The binder covered a patch of NADPH-dependent FMN reductase, from a bacterium of the candidate phyla, where a helix runs beside a strand and several loops. A couple of leucines offered hydrophobic footholds there, surrounded by a mix of acidic and basic side chains.

The target sequence: MERLNIPVLLGTAREGRASEGPAKYIHRLLLEKDVESALIDPRDYHEKKTFEKERVQPWADIMKRADGLVIVTPEYNHGYPGPLKEMLDALYEEFARKPVAVCGVSAGMLGGARVVEQVKLVAIELHMCPIRESVYFSDVRNLFNEKGDITDPGFDARCAQMFEELFWFTRALKAGREGVVRE

The starting minibinder, 63 residues long: GVERAFRIFRQTMKYDIGELKRRLKEASSDEEKAKAVKKFIADAERATKRLIKLLKKALEAMQ

Computed backbone of the complex, before any changes:
Amino acid sequence: MERLNIPVLLGTAREGRASEGPAKYIHRLLLEKDVESALIDPRDYHEKKTFEKERVQPWADIMKRADGLVIVTPEYNHGYPGPLKEMLDALYEEFARKPVAVCGVSAGMLGGARVVEQVKLVAIELHMCPIRESVYFSDVRNLFNEKGDITDPGFDARCAQMFEELFWFTRALKAGREGVVRE
Amino acid sequence: GVERAFRIFRQTMKYDIGELKRRLKEASSDEEKAKAVKKFIADAERATKRLIKLLKKALEAMQ
Repeated sequence: MERLNIPVLLGTAREGRASEGPAKYIHRLLLEKDVESALIDPRDYHEKKTFEKERVQPWADIMKRADGLVIVTPEYNHGYPGPLKEMLDALYEEFARKPVAVCGVSAGMLGGARVVEQVKLVAIELHMCPIRESVYFSDVRNLFNEKGDITDPGFDARCAQMFEELFWFTRALKAGREGVVRE
Repeated sequence: GVERAFRIFRQTMKYDIGELKRRLKEASSDEEKAKAVKKFIADAERATKRLIKLLKKALEAMQ
């Protein structure tokens, strides 16, 4: 089978530390599944006053090549960080008819469950297909040890379940875009 | 396999290098720069340890 391309988009605020651990973890797991994946930090793309072509074009190029997307976002004040919204607002056609898995991160027990649903609503408007499966990174300050390894072994199984659904939709929608479905 | 191990290493390091460059650009003091370099060293050590582990595993499979 052809290698799928599924970048991981980090939802970040200020320093982005809350979601960086989970995003790196998911990114590594995707690569171990022989999936091509760039790990994308919005802070590398949004420092200008406007969306200039030189800064948007690299992001557009990534999404043009993408077969699907994973978003890993913290929940701040029941919402998602402004930089994530800017990345989603910068493109349109590059997202269309691609699946997205949305994962949440929180210091508390809910694992970003509220923000996950809000991001899915945005994805729907962008003509994406948000999948049902999500991974919630609760109590994130205690999830990663000093070596950077996740301390709860159950996350491997949760991510595998999400990837099974994500990869199915990714292959199905890729086939649709490539010739099964016209226009 | 060996090819997969290096692909994982390259993609991890690409992100870590980008993070270092961004933090050095944004730093307003030598203390902030030092903190950024320390983080990168830790990240690079983890990525290298994972690479070596995967290469050892690939070597065992050849024997």

All structures and binding changes described here were computed by a structure prediction model, and none was measured.

The binder's first helix made most of the contacts. Its Ile8 and Gln11 lay against the target's Leu31, its Tyr15 rested on the target's Lys24 and Leu39, and its Asp16 and Arg22 formed salt bridges. The second helix added charged contacts through Lys39, Asp43 and Arg50. Each design below mutated the baseline, meaning the best binder up to that point, and was compared with it.

The first design, Arg23Thr, replaced a first-helix arginine that had no stable contact with the target. It was predicted to be neutral, and the baseline stayed. Threonine found no partner either. The binder's Tyr15 lost its hydrogen bond to the target's Asp41, apparently at little cost.

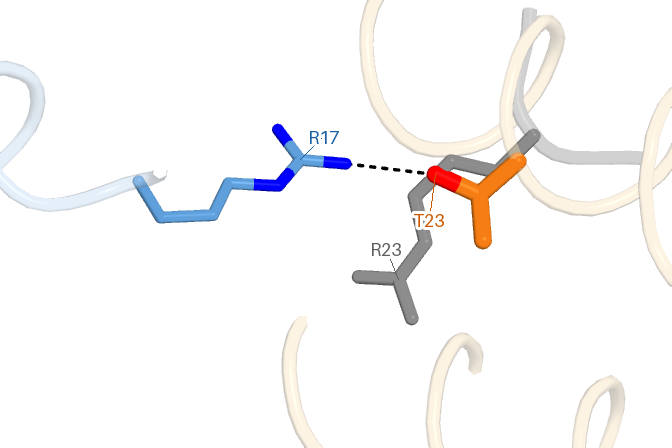
Arg23Thr near the target's Arg17, with the old side chain in gray, the new one in orange and target residues in blue. Only one of the repeated predictions is pictured each time, with dashes for its possible hydrogen bonds; the discussion ignores those that don't recur across predictions.

The next design combined Tyr15Arg with Glu26Arg. Tyr15 touched the target's Lys24, Leu39 and Asp41, while Glu26, further along the same helix, had no regular partner. This was a far poorer predicted binder, which the model could not place with confidence. Losing the ring is the likelier cause, though the two mutations were not separated.

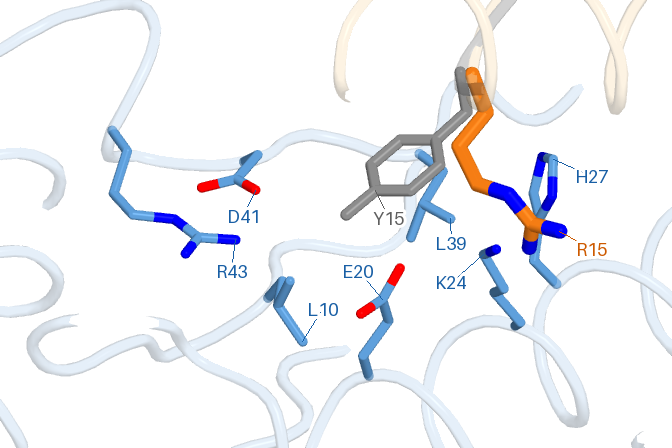
Tyr15Arg, overlaid on the baseline pose, among the target's Lys24, Leu39, Asp41 and Arg43.

Arg23Asp reversed the charge of the binder's unengaged Arg23. The mutation was predicted to be neutral and was not kept. Both Asp23 and the binder's Glu19 gained salt bridges to the target's Arg17. Such pairs at the rim of an interface may barely repay the cost of shedding water.

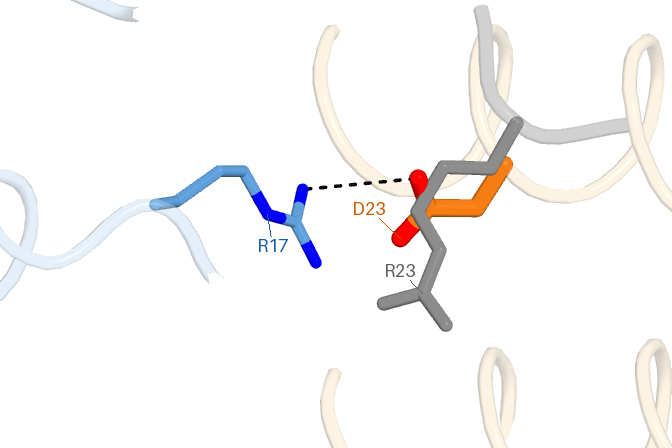
Arg23Asp beside the target's Arg17.

Tyr15Val put a small, branched side chain where the ring had lain on the target's Lys24 and Leu39. It was predicted to be deleterious, and no reliable pose emerged. Valine is hydrophobic, but probably too short to cover the same surface.

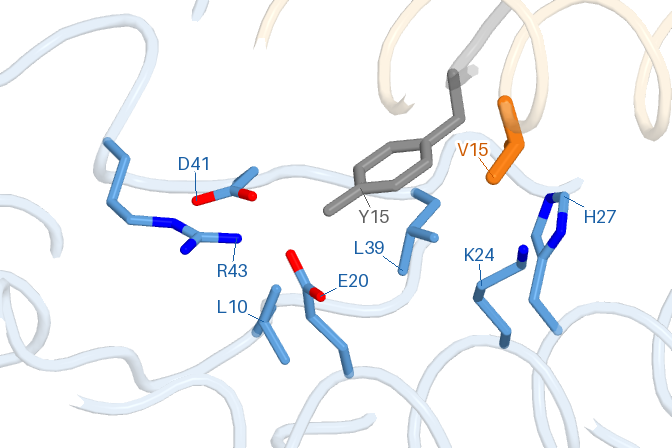
Tyr15Val with the target's Lys24, His27, Leu39 and Asp41.

Ile8Met changed the first-helix residue nestled against the target's Leu31 and Glu32. Predicted binding was about the same, so isoleucine stayed. Methionine touched the same neighbors, suggesting that either aliphatic chain can fill this spot, although the binder's Arg7 lost a hydrogen bond to the backbone of the target's Val35.

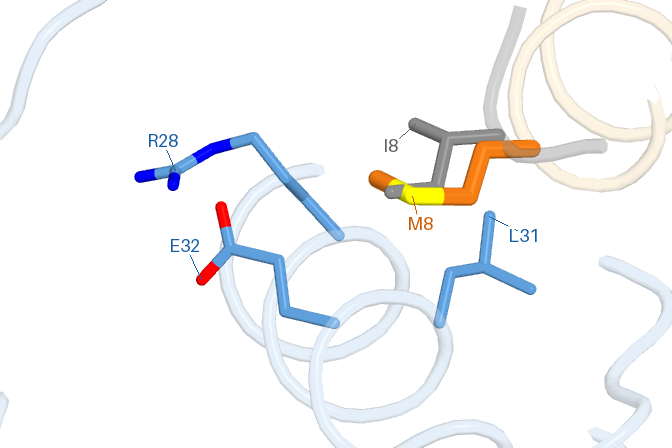
Ile8Met against the target's Arg28, Leu31 and Glu32.

On the second helix, Lys39Arg altered a lysine that paired with the target's Glu20 and sat near its Lys24. The result was a poorer predicted binder with an uncertain placement. The charge was unchanged, and there were no trustworthy contacts to explain the loss.

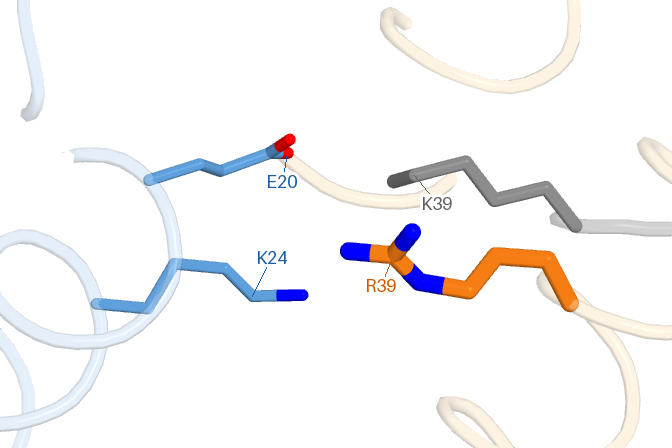
Lys39Arg near the target's Glu20 and Lys24.

Tyr15Lys exchanged the ring on the target's Lys24 and Leu39 for a flexible, positive chain. It was predicted to be strongly deleterious. The model settled on no clear pose. Lysine lacks a flat packing face, and its charge might also be unwelcome beside the target's Lys24.

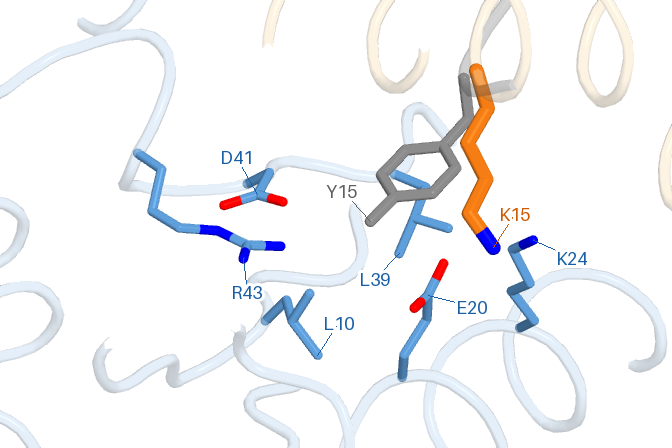
Tyr15Lys, overlaid on the baseline pose, with the target's Glu20, Lys24, Leu39 and Asp41.

Ile8Trp and Asp43Trp placed a tryptophan on each helix. Ile8 had touched the target's Leu31 and Glu32, and Asp43 had formed a salt bridge with its Lys24. The pair made a much poorer predicted binder, with no dependable pose. Excess bulk, the missing salt bridge or both could have been responsible.

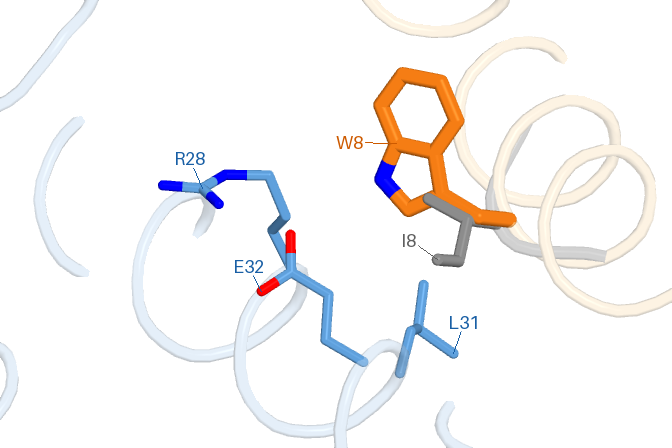
Ile8Trp, overlaid on the baseline pose, beside the target's Arg28, Leu31 and Glu32.

Tyr15Leu offered the target's Lys24 and Leu39 a medium-sized aliphatic chain in place of tyrosine. The predicted effect was strongly deleterious, and the binder's position was again unresolved. Leucine is hydrophobic and suits helices, so together with valine, arginine and lysine it pointed to a need for the ring's size and shape.

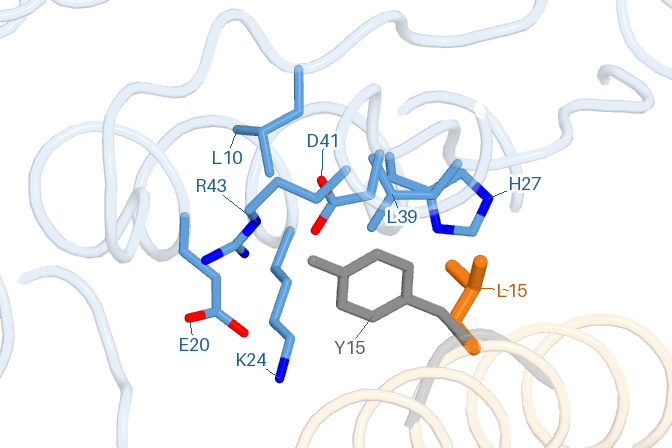
Tyr15Leu, overlaid on the baseline pose, among the target's Leu10, Lys24, Leu39 and Asp41.

Glu26Asp shortened an acidic side chain that made no lasting contact. It was predicted to be neutral, leaving the starting sequence as the baseline. Asp26 also stayed clear of the target. New packing elsewhere, of the binder's Tyr15 on the target's Leu10 and the binder's Arg22 on the target's Asp41, brought no evident gain.

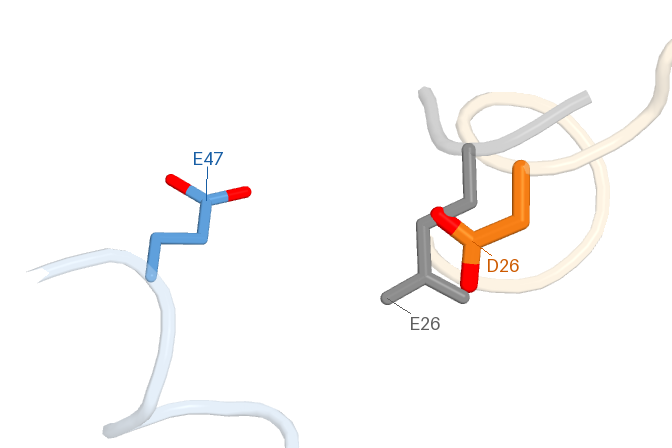
Glu26Asp with the target's Glu47.

Arg50Asp reversed a second-helix charge that paired with the target's Asp149 but also pressed against its like-charged Arg28. The mutation was predicted to be beneficial, and this design became the baseline. Asp50 only grazed Arg28, while the binder's Tyr15 gained packing on the target's Glu20 and lost its hydrogen bond to Asp41. Easing repulsion may have outweighed the lost salt bridge in this strongly positive version of the binder.

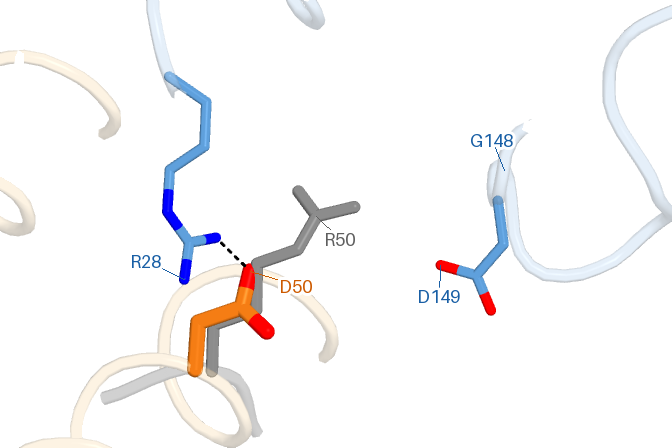
Arg50Asp near the target's Arg28, Gly148 and Asp149.

Arg7Glu and Lys49Asp came together. Arg7 had paired with the target's Asp34 and hydrogen-bonded to its backbone at Leu31 and Val35, while crowding its Arg3. Lys49, on the second helix, had no fixed partner. This was a better predicted binder, and both mutations were carried forward. Neither new residue held a contact, but the binder's Arg4 took over the links to the target's Asp34 and Leu31, along with the proximity to Arg3. That substitution, or the lower net positive charge, may have helped, but neither mutation can be credited alone.

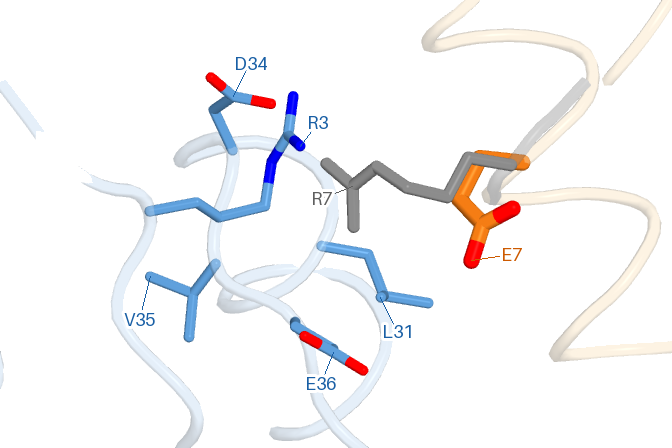
Arg7Glu with the target's Arg3, Leu31, Asp34 and Val35.

Arg22Tyr replaced a first-helix arginine that bridged to the target's Asp41 and Asp44 while lying against its Arg43. It was predicted to be deleterious. Tyrosine kept only the packing on Arg43, which suggests that the salt bridges were worth more than relief from the neighboring positive charge.

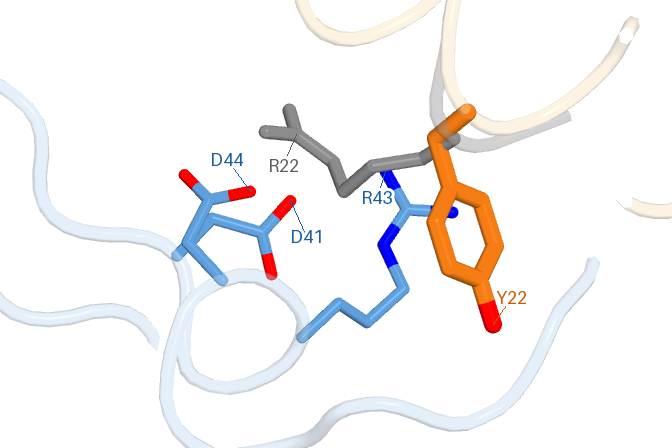
Arg22Tyr facing the target's Asp41, Arg43 and Asp44.

Another design joined Arg23Asn to Asp43Glu. In this baseline, Arg23 leaned on the target's Arg17, and Asp43 paired with the target's Lys24 close to its Glu20. The combination was a poorer predicted binder and was dropped. Glu43 preserved the salt bridge, and Asn23 just brushed the target's Arg43. The binder's Glu19 switched from the target's Arg43 to Lys24, and the binder's Glu26 lost a bridge to Arg17, so a disturbed charge network may have been the cost.

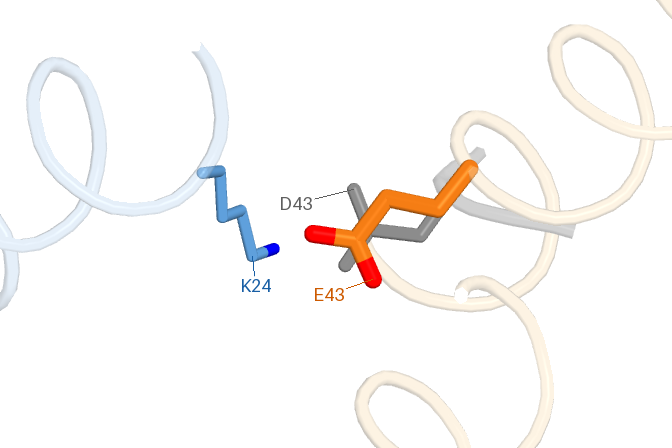
Asp43Glu beside the target's Lys24.

Gln11Phe introduced a ring where glutamine had rested on the target's Leu31. The change was predicted to be deleterious. Phenylalanine touched Leu31 and also the target's Glu36 and Ser37, so broader contact was not enough. It may have covered polar groups without offering them hydrogen bonds.

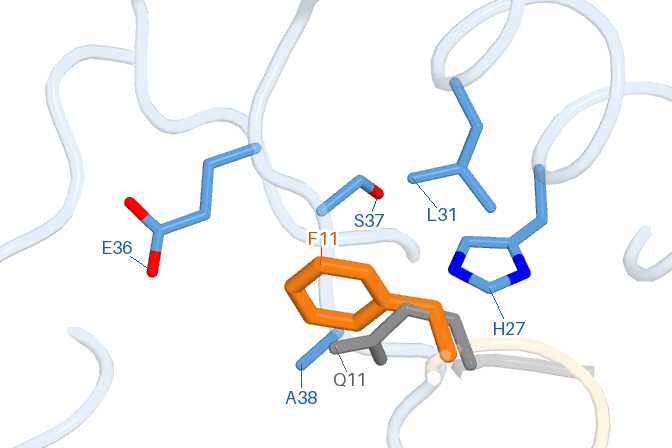
Gln11Phe among the target's His27, Leu31, Glu36 and Ser37.

Asp43Glu was then paired with Arg46Gly, a turn along the second helix. Asp43 bridged to the target's Lys24, while Arg46 engaged a target loop, bonding to the backbone of Lys147 and Gly148 and pairing with Asp149. The two were predicted to be beneficial together and entered the baseline. Glu43 retained its bridge, and Gly46 scarcely reached Lys147. On the first helix, Arg4 gained contacts with the target's Leu31 and Val35, and Gln11 with its His27. The binder may have settled differently without the long arginine, though the contacts do not show which mutation helped.

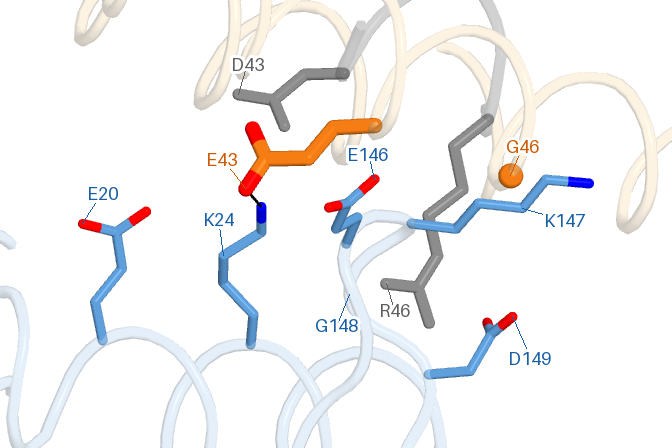
Asp43Glu and Arg46Gly with the target's Glu20, Lys24 and loop from Glu146 to Asp149.

Arg22Met and Lys39Arg changed two residues with acidic partners on the target, Asp41 and Asp44 for the first and Glu20 for the second. This design was a poorer predicted binder. Arg39 still paired with Glu20, but Met22 only lay against the target's Arg43. The lost bridges echoed Arg22Tyr, although Lys39Arg had been unfavorable alone and may have contributed.

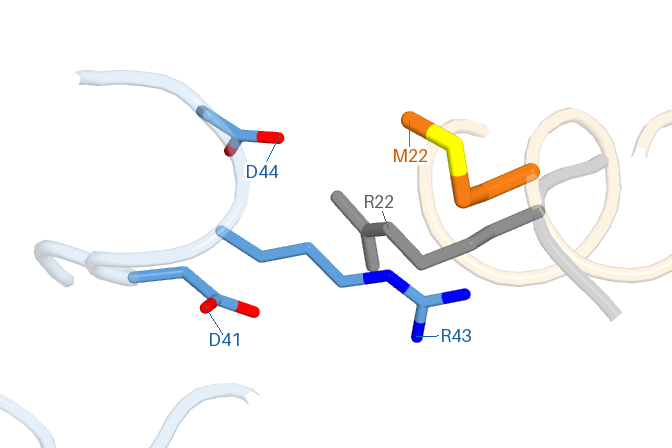
Arg22Met facing the target's Asp41, Arg43 and Asp44.

Asp50Arg restored the original residue at a position where aspartate now sat near the target's like-charged Asp149. It was predicted to be beneficial and was kept. Arg50 paired with Asp149, hydrogen-bonded to the backbone of the target's Lys147 and lay against its Arg28, which the binder's Ile8 now touched too. Since the opposite mutation had helped earlier, context probably decided the matter: with the binder's Arg46 gone, Arg50 could take over its role at the loop.

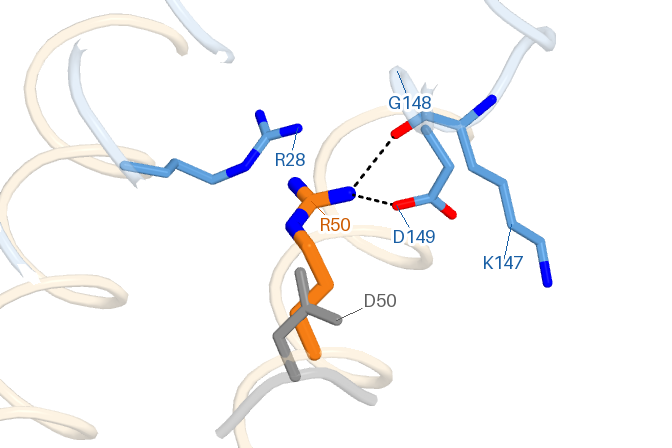
Asp50Arg with the target's Arg28, Lys147, Gly148 and Asp149.

That design was the best overall, a far better predicted binder than the start, with a confidently modelled interface. It differed from the starting sequence by Arg7Glu, Asp43Glu, Arg46Gly and Lys49Asp.

Its sequence: GVERAFEIFRQTMKYDIGELKRRLKEASSDEEKAKAVKKFIAEAEGATDRLIKLLKKALEAMQ

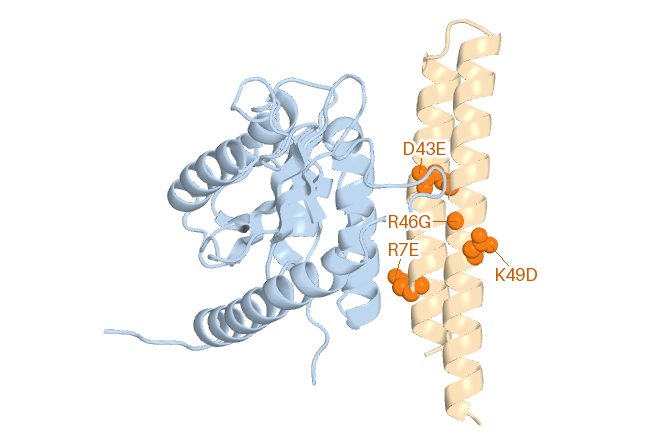
The final complex, with the target in pale blue, the binder in pale orange and the side chains that differ from the start as orange spheres.

Against this target, the predictions favored a binder anchored by tyrosine at position 15, lying across the target's Glu20, Lys24 and Leu39. Every aliphatic or basic replacement tried there was deleterious. Near the target's Leu31, they accepted isoleucine or methionine at binder position 8 and preferred glutamine to phenylalanine at 11.

Around that core, they favored matched charges: arginine at binder position 22 for the target's Asp41 and Asp44, lysine rather than arginine at 39 for its Glu20, and an acid at 43 for its Lys24. The binder's Asp16 also paired with Lys24, and its Arg4 with the target's Asp34, though neither was varied. The target's loop around Asp149 seemed best served by a single arginine, from position 46 or 50, and in the best design the binder's Asp49 paired with that loop's Lys147.

The predictions argued against removing the tyrosine ring, trading the salt bridges at 22 for hydrophobic contact, or putting tryptophans at both 8 and 43. Single changes at the peripheral positions 23 and 26 made little predicted difference, even when they added salt bridges.